The target is a DUF3846 domain-containing protein from Bacillota.

Target sequence: MKCLLIRPGQQPEEAVISDDLQSIQRFLGGPVEAIPFSLDWAAILSNANGPFHEEAEPNRVHKGEMIYGPFLVVGAARTRYKSLNAEQMERYKDMFRLDGDGE

Starting nanobody, numbered sequentially along the chain: QVQLVESGGGLVQAGGSLRLSCGASGTTFKLVLMGWYRQASGKQRELVASIASSGGTKYADSVKGRFTISRDNAKNTVYLQMNSLKPEDTAVYYCKAYFLRRNTVYSYWGQGTQVTVSS

In silico complex, binder last:
């Protein structure tokens, strides 16, 4: 599935991963926490243990909540995750981009 | 530019104490976390202790009860009090600070300060 990968201190990066839970957990390095977007068929997937690991780094704030460690933005449907479409990909790249690039 | 300046490292006998300082300057962005990492020769850099802007702390298991992290919010300064030092604590100690700008966290490293604990 085509998704967005966001690492601490880095620009958003397009990635392709398998859509099964085991592959997502292996990629994130732990159990998966999902935070759905309110007005879109998409979700943030992060390491559920991220805030509690001594090496967890603060990454981005979303809706007033700190996300720790690397996370994915994926398309969401009823009971499964799917690829982002092209418009979603560009929108979430813009949402999570690092500042200071446009001088 | 953000600058982190570390001080307080040196040579000390086992069982001794040191106090490291790290001051952050060059930004008005919200400081969200400051911490100390260490890197022994030939090893990966590891978290030693961190303190959030809210006052919450984390410690590596190897330093719990011996090291205390604290901060002065007015000065954007973090301190690491290191007691009961062991030769295994020998490393370069790095300060790292995390600042929030809009919805993105930016991080910066200090230059490092050597701590050497002799037996």
């Amino acid at each position: 599935m085509k998704c967005l990968l966001i690492r601490p201190g880095q620009q958003p990066e397009e990635a392709v991963i398998s859509d099964d839970l085991q592959s997502i957990q292996r990629f994130l390095g732990g159990p998966v926490e999902a935070i759905p977007f309110s007005l879109d068929w998409a979700a943030i997937l992060s390491n559920a243990n991220g805030p509690f690991h001594e090496e967890a780094e603060p990454n981005r704030v979303h809706k007033g909540e700190m996300i720790y460690g690397p996370f994915l933005v994926v398309g969401a449907a009823r009971t499964r995750y799917k690829s982002l479409n092209a418009e979603q990909m560009e929108r979430y790249k813009d949402m999570f981009r690092l500042d200071g690039d446009g001088e | 530019q953000v600058q982190l300046v570390e001080s307080g490292g040196g040579l000390v006998q086992a069982g001794g104490s040191l106090r490291l300082s790290c001051g952050a300057s060059g930004t008005t962005f919200k400081l969200v976390l400051m911490g100390w990492y260490r890197q022994a020769s030939g090893k990966q850099r590891e978290l030693v202790a961190s303190i959030a802007s809210s006052g919450g702390t984390k410690y590596a298991d190897s330093v719990k009860g011996r090291f205390t992290i604290s901060r002065d919010n007015a000065k954007n300064t973090v301190y690491l009090q290191m007691n009961s030092l062991k030769p295994e604590d020998t490393a370069v100690y790095y300060c790292k600070a995390y600042f929030l700008r809009r919805n993105t966290v930016y991080s910066y490293w200090g230059q490092g300060t050597q701590v050497t604990v002799s037996s």

All structures and binding effects here come from computation rather than measurement.

## Trial 1: K30R/R102G/T104P

In the starting binder, Lys30 has no steady contact, Arg102 forms a salt bridge with target Asp99, and Thr104 rests against target Arg60 and Leu98. The predicted verdict on binding: worsened. No reliable pose emerges, perhaps because glycine and proline change the backbone preferences of the binder's CDR3 loop.

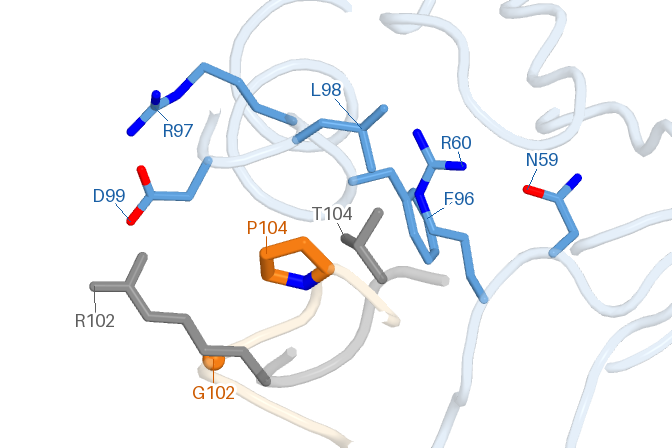
T104P and R102G near target Arg60, Leu98 and Asp99, with old side chains gray, new ones orange and target residues blue. Dashes in these pictures mark polar contacts in a single prediction; a bond that most other predictions lack is treated as absent in the text.

## Trial 2: Y98F/R102G/T104P

The same two loop mutations now accompany a change at Tyr98, which touches target Glu57 and Pro58 and hydrogen-bonds to the former. Judged against the running best, the trio diminishes predicted binding. The pose is again uncertain, casting suspicion on the shared pair.

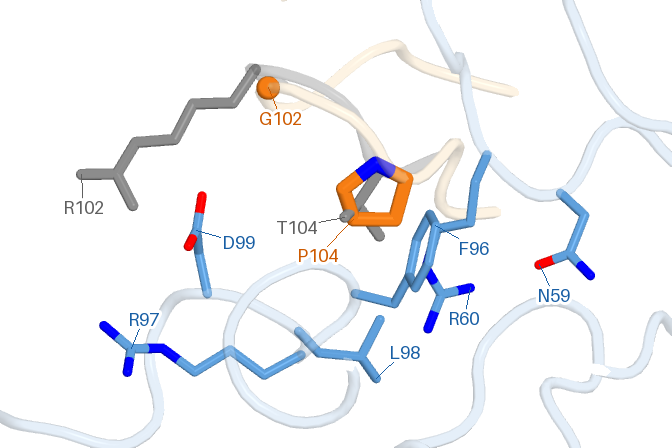
T104P and R102G overlaid on the earlier pose, near target Arg60, Leu98 and Asp99.

## Trial 3: T28S/S54G/Y98F

Binder Thr28 and Ser54 make no steady contacts, while Y98F removes the hydroxyl that bonds to target Glu57. With these mutations, the binder is predicted to grip better, and it becomes the running best. Phe98 still lies against target Glu57 and Pro58, suggesting that the ring matters more than the hydroxyl. Binder Lys58 also loses a hydrogen bond, so the contacts do not explain the gain.

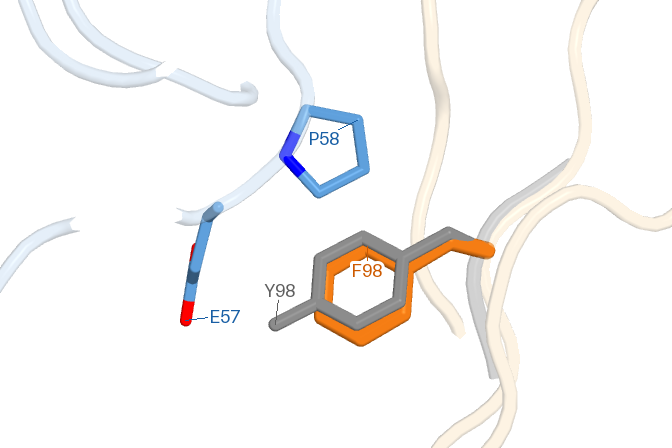
Y98F beside target Glu57 and Pro58.

## Trial 4: T104A

Binder Thr104 touches target Arg60 and Leu98. Carrying T104A, the binder is greatly improved in predicted binding, and the mutation stays. Ala104 keeps only the Arg60 contact, while binder Arg101 gains packing against target Asp99. Trimming a branched side chain to a methyl group may let the loop settle more comfortably along the target's strand.

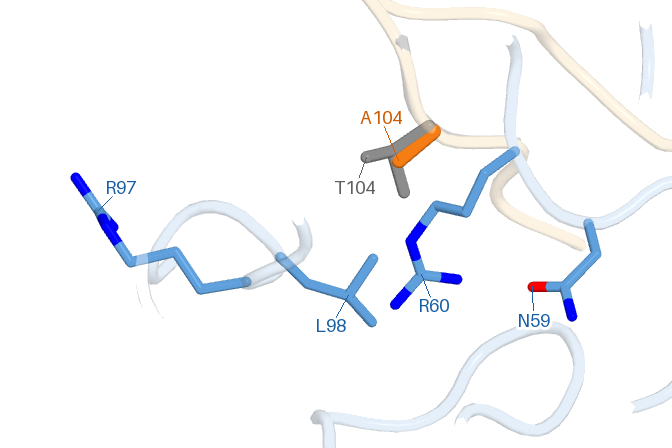
T104A near target Arg60 and Leu98.

## Trial 5: K58A/R101N/N103L

Binder Lys58 hydrogen-bonds to the target backbone at Pro51, and Asn103 does so at Val61 and Met95. Binder Arg101 pairs with target Asp99. Introducing these mutations sharply decreases predicted affinity. No convincing pose remains, plausibly because several polar side-chain contacts are removed at once.

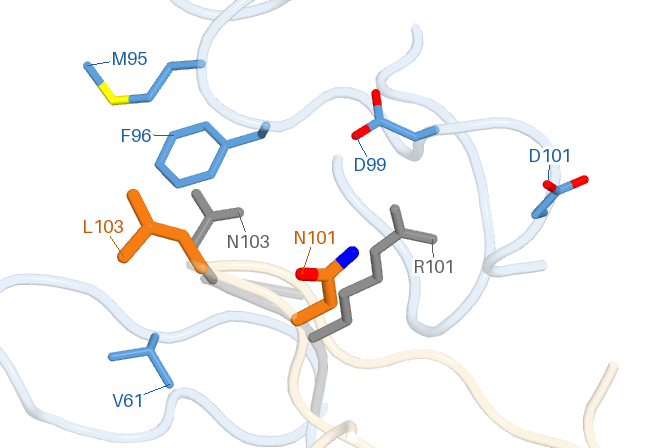
N103L and R101N near target Val61, Met95 and Asp99.

## Trial 6: F98I/N103W/V105W

Binder Phe98 covers target Glu57 and Pro58, while Asn103 and Val105 bond backbone to backbone with target Val61 and Asn59. The computed verdict: binding worsens. The binder shifts to another pose, with Ile98 on target Glu33, Trp103 on target Thr79 and Arg80, and Trp105 in a target patch including Leu21, Ile24 and Tyr81. Two tryptophans may be too bulky for the original site.

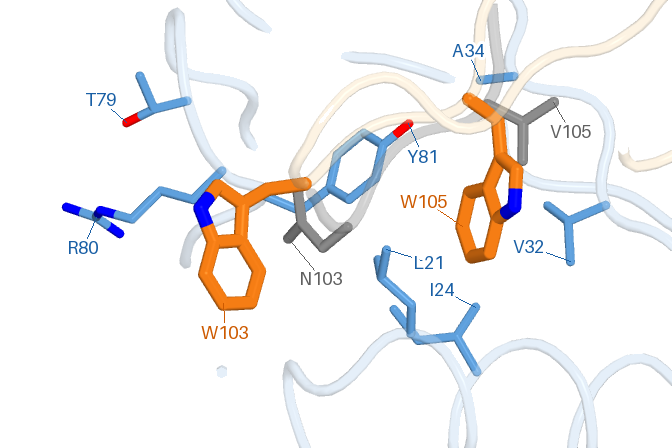
V105W and N103W near target Leu21, Arg80 and Tyr81, with the old binder overlaid on the new pose.

## Trial 7: F98H/N103M/V105T

The same binder positions change, including Val105, which nestles against target Pro58, Asn59 and Met66. Against the running best, predicted binding is greatly diminished. The binder cannot be placed with confidence. Histidine and threonine may be too polar for the nonpolar surface around target Pro58 and Met66.

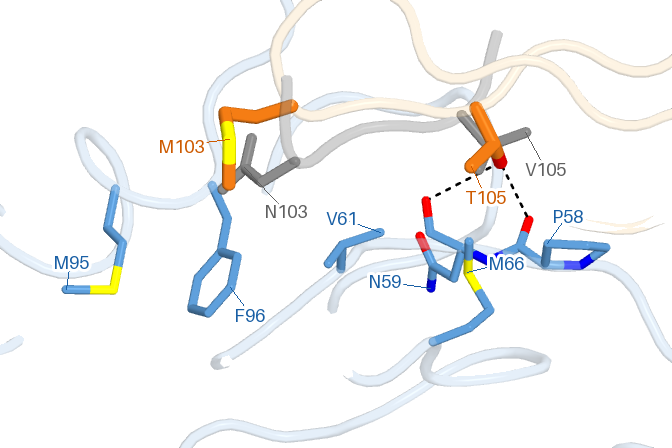
V105T and N103M near target Pro58, Val61 and Met66.

## Trial 8: L100F

Binder Leu100 makes a hydrophobic contact with target Val61. With L100F, the modelled grip is far worse, and no dependable pose appears. Both side chains are hydrophobic, so shape is the likely issue: a larger, flat ring may not fit where leucine does.

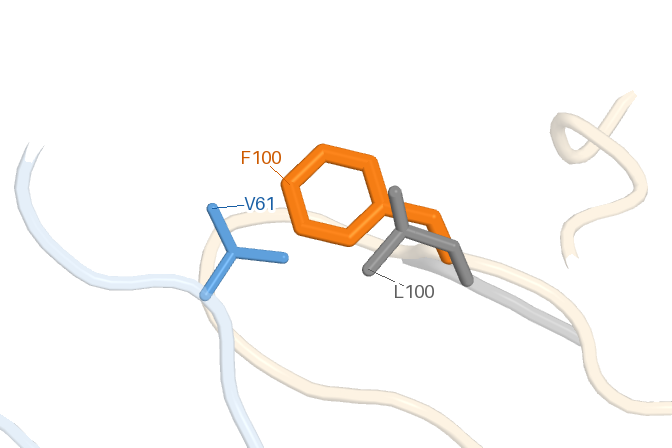
L100F beside target Val61.

## Trial 9: F98W

Binder Phe98 lies against target Glu57 and Pro58. Carrying F98W, the binder is essentially unchanged in predicted binding, so phenylalanine stays. Trp98 keeps the packing and restores a hydrogen bond to Glu57. Binder Val32 reaches target Pro58 and Met66, while Arg101 loses its packing on target Asp99. There seems to be room for a larger ring, but little reward.

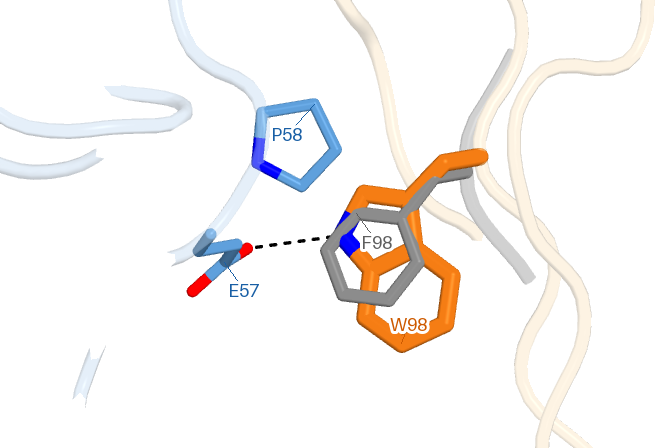
F98W beside target Glu57 and Pro58.

## Trial 10: L33I/R102N/A104L

Binder Leu33 touches target Pro58, Arg102 pairs with target Asp99, and Ala104 meets target Arg60. Introducing this set greatly lowers expected affinity and leaves the pose unresolved. Given the benefit of shrinking position 104, crowding by leucine is a reasonable suspect.

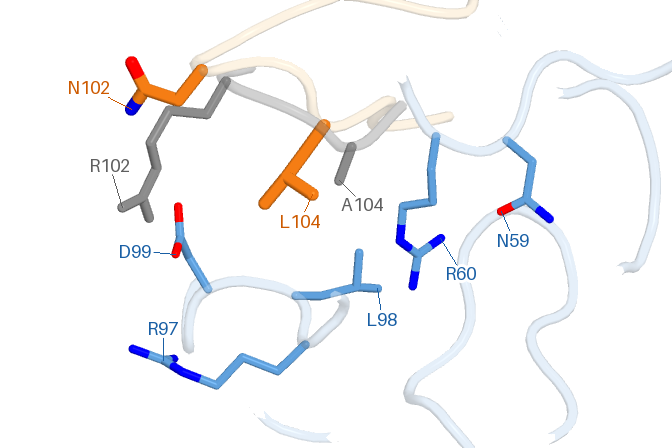
A104L and R102N overlaid on the earlier pose, near target Arg60 and Asp99.

## Trial 11: F98R/N103H/Y106R

Binder Phe98 and Asn103 contact the target around Pro58 and Val61, while Tyr106 leans on target Leu98 and bonds to the Asp99 backbone. The predicted verdict: much weaker binding. No clear pose forms, possibly because flexible, charged arginines cannot replace the packing of two aromatic rings.

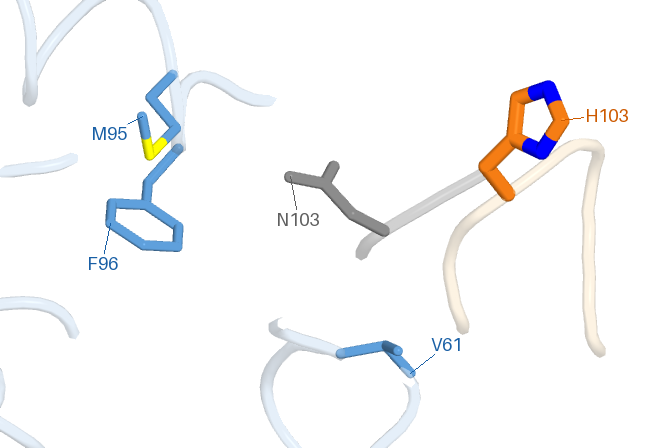
N103H overlaid on the earlier pose, near target Val61, Met95 and Phe96.

## Trial 12: K58F/R101K/V105H

Binder Lys58 bonds to target Pro51, Arg101 pairs with target Asp99, and Val105 sits against target Pro58 and Met66. Relative to the running best, computed binding falls steeply, with no trustworthy pose. Phenylalanine cannot supply lysine's hydrogen bond, and histidine may be a poor match for valine's nonpolar neighbors.

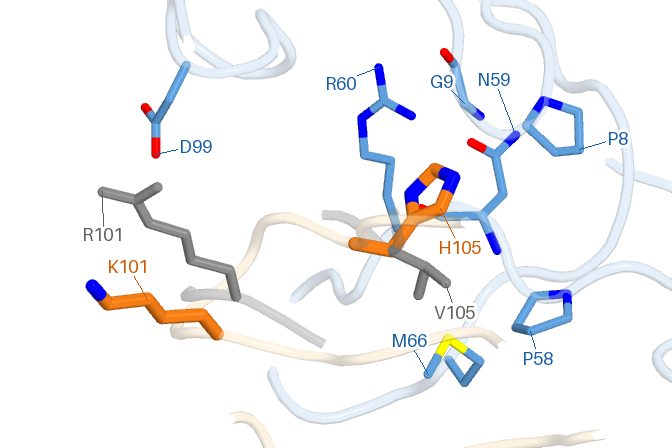
V105H and R101K overlaid on the earlier pose, near target Pro58, Met66 and Asp99.

## Trial 13: R101E/N103Y/A104V

Binder Arg101, Asn103 and Ala104 meet target Asp99, Val61 and Arg60, respectively. With all three changed, the binder is expected to grip far worse. Its placement is uncertain, but glutamate could repel Asp99, and valine brings back threonine-like branching at position 104.

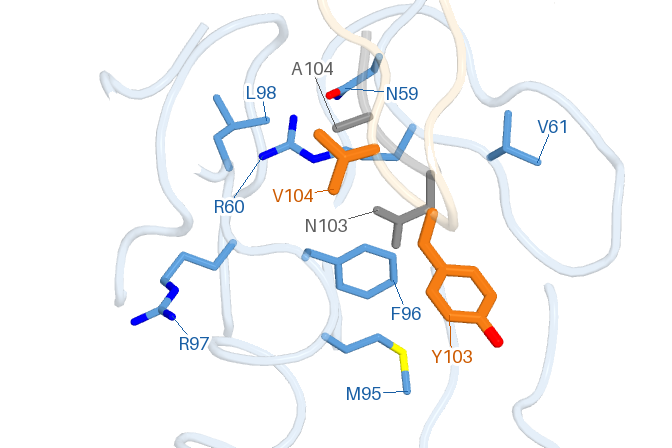
N103Y and A104V near target Arg60, Val61 and Met95.

## Trial 14: R102K/N103H/Y106F

Binder Arg102 and Tyr106 both engage target Asp99, and Asn103 bonds to target Val61 and Met95. Carrying these mutations, the binder is severely impaired in predicted binding and has no settled pose. The changes look mild, but replacing asparagine's amide and deleting tyrosine's hydroxyl may cost two hydrogen bonds to the target backbone.

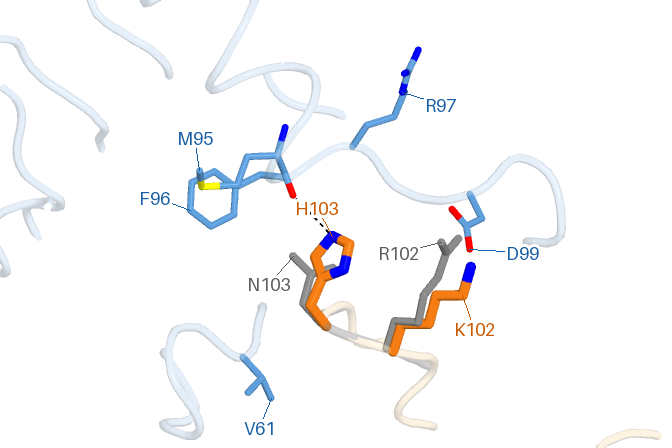
N103H and R102K near target Val61, Met95 and Asp99.

## Trial 15: R101K/N103Y/A104D

These binder positions face target Asp99, Val61 and Arg60, in that order. Introducing the mutations cuts modelled affinity sharply, and no firm pose results. Aspartate might seem a natural partner for Arg60, but any attraction is apparently outweighed by poor fit or by the other mutations.

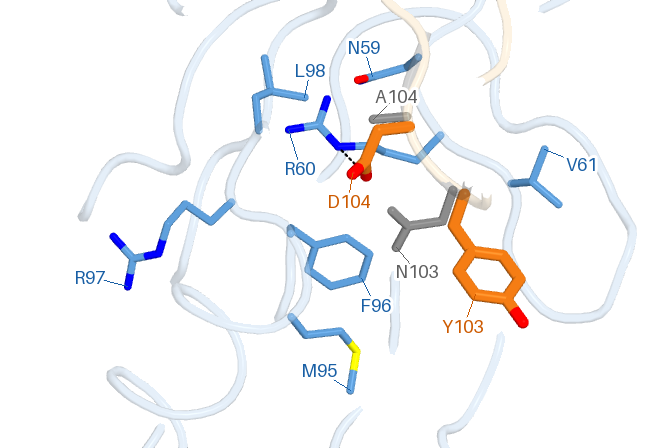
A104D and N103Y near target Arg60, Val61 and Met95.

## Trial 16: F29D/L33Q/R102G

Binder Phe29 has no steady contact, Leu33 touches target Pro58, and Arg102 makes its salt bridge to target Asp99. The predicted verdict: binding improves, and all three mutations join the running best.

Gln33 retains the Pro58 contact, while Asp29 and Gly102 have no lasting target partners. Binder Tyr37 gains a hydrogen bond to target Glu57, and Lys58 gains one to the target's His53 backbone. These may outweigh the lost salt bridge and the loss of binder Arg101's packing, though no single mutation can take credit.

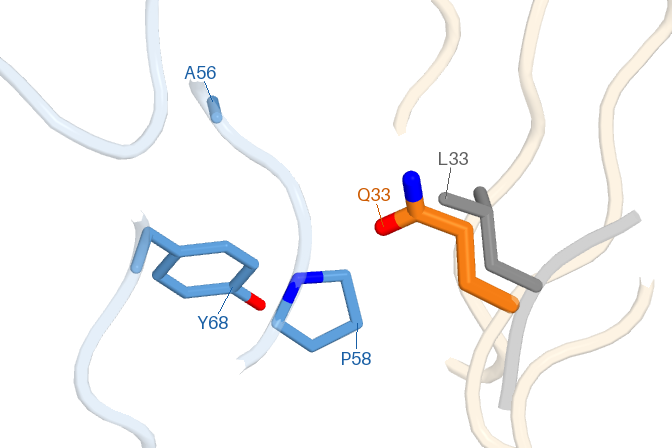
L33Q near target Ala56, Pro58 and Tyr68.

## Trial 17: A104P

Binder Ala104 touches target Arg60 and lies between the two residues that pair with the target's strand. Judged against the running best, A104P greatly diminishes predicted binding, leaving no reliable pose. Proline's rigid ring probably disturbs that pairing, which could also explain the first two trials.

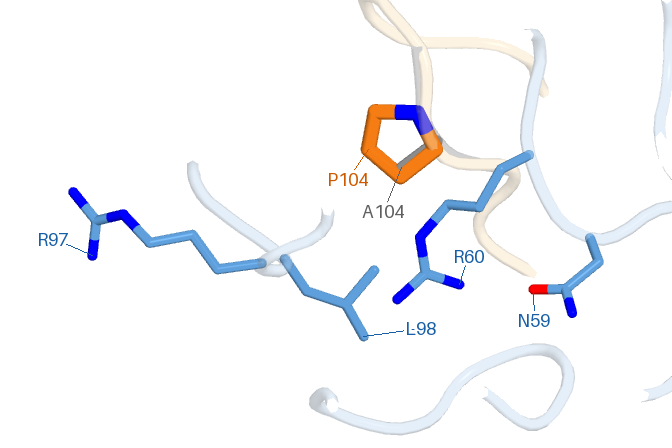
A104P near target Asn59, Arg60 and Leu98.

## Trial 18: Q33I/K58Q/V105E

Binder Gln33 and Val105 both touch target Pro58, while Lys58 bonds to the target backbone at Pro51 and His53. With these mutations, the predicted grip is far worse. The pose changes: Ile33 meets target Leu39, Gln58 contacts target Asp40 and Trp41, and Glu105 hydrogen-bonds to target His62. Placing a charge in valine's nonpolar niche may disfavor the original site.

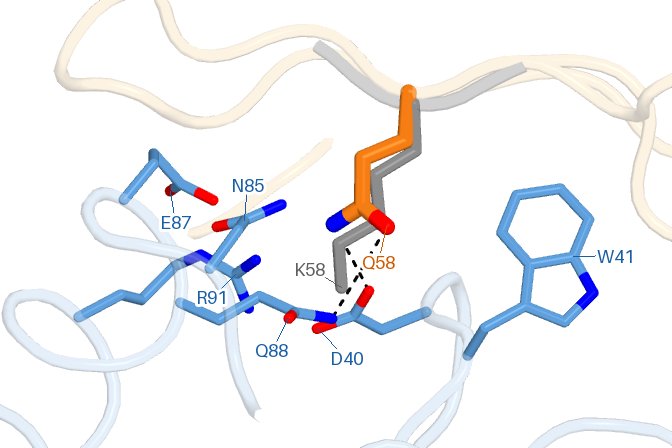
K58Q near target Asp40 and Trp41, with the old binder overlaid on the new pose.

## What the predictions favor

The overall best comes from trial 16 and carries T28S/F29D/L33Q/S54G/Y98F/R102G/T104A. It is predicted to bind far better than the start, with moderate confidence in its interface.

Final sequence: QVQLVESGGGLVQAGGSLRLSCGASGTSDKLVQMGWYRQASGKQRELVASIASGGGTKYADSVKGRFTISRDNAKNTVYLQMNSLKPEDTAVYYCKAFFLRGNAVYSYWGQGTQVTVSS

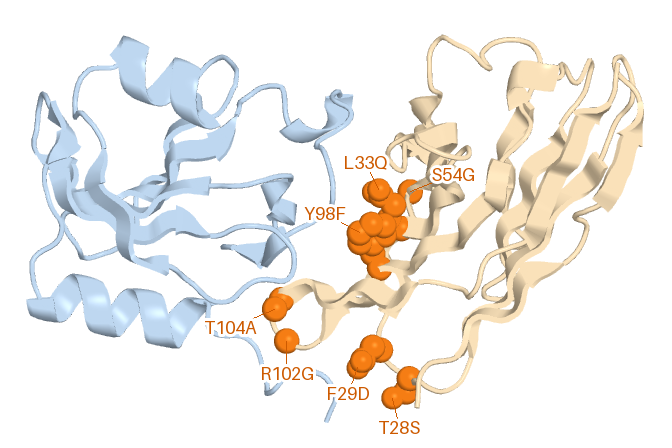
The final complex, with the target pale blue, the binder pale orange and side chains that differ from the start as orange spheres.

The predictions favor a CDR3 that runs along the target's Asn59 to Val61 strand, held by backbone hydrogen bonds from binder Asn103 and Val105. Position 103 appears to suit a small amide and 105 a compact hydrophobic side chain, although both change only in combinations. The evidence is more direct for alanine at 104 and for leucine over phenylalanine at 100.

Around this core, a phenylalanine or tryptophan at binder position 98 covers target Glu57 and Pro58, while binder Lys96 and Tyr37 give Glu57 polar partners. Binder Lys58 and Tyr106 add hydrogen bonds to the target backbone, whereas the salt bridge from position 102 appears dispensable. The predictions argue against proline at 104 and, less directly, against bulk at 103 to 105 or a polar side chain at 105.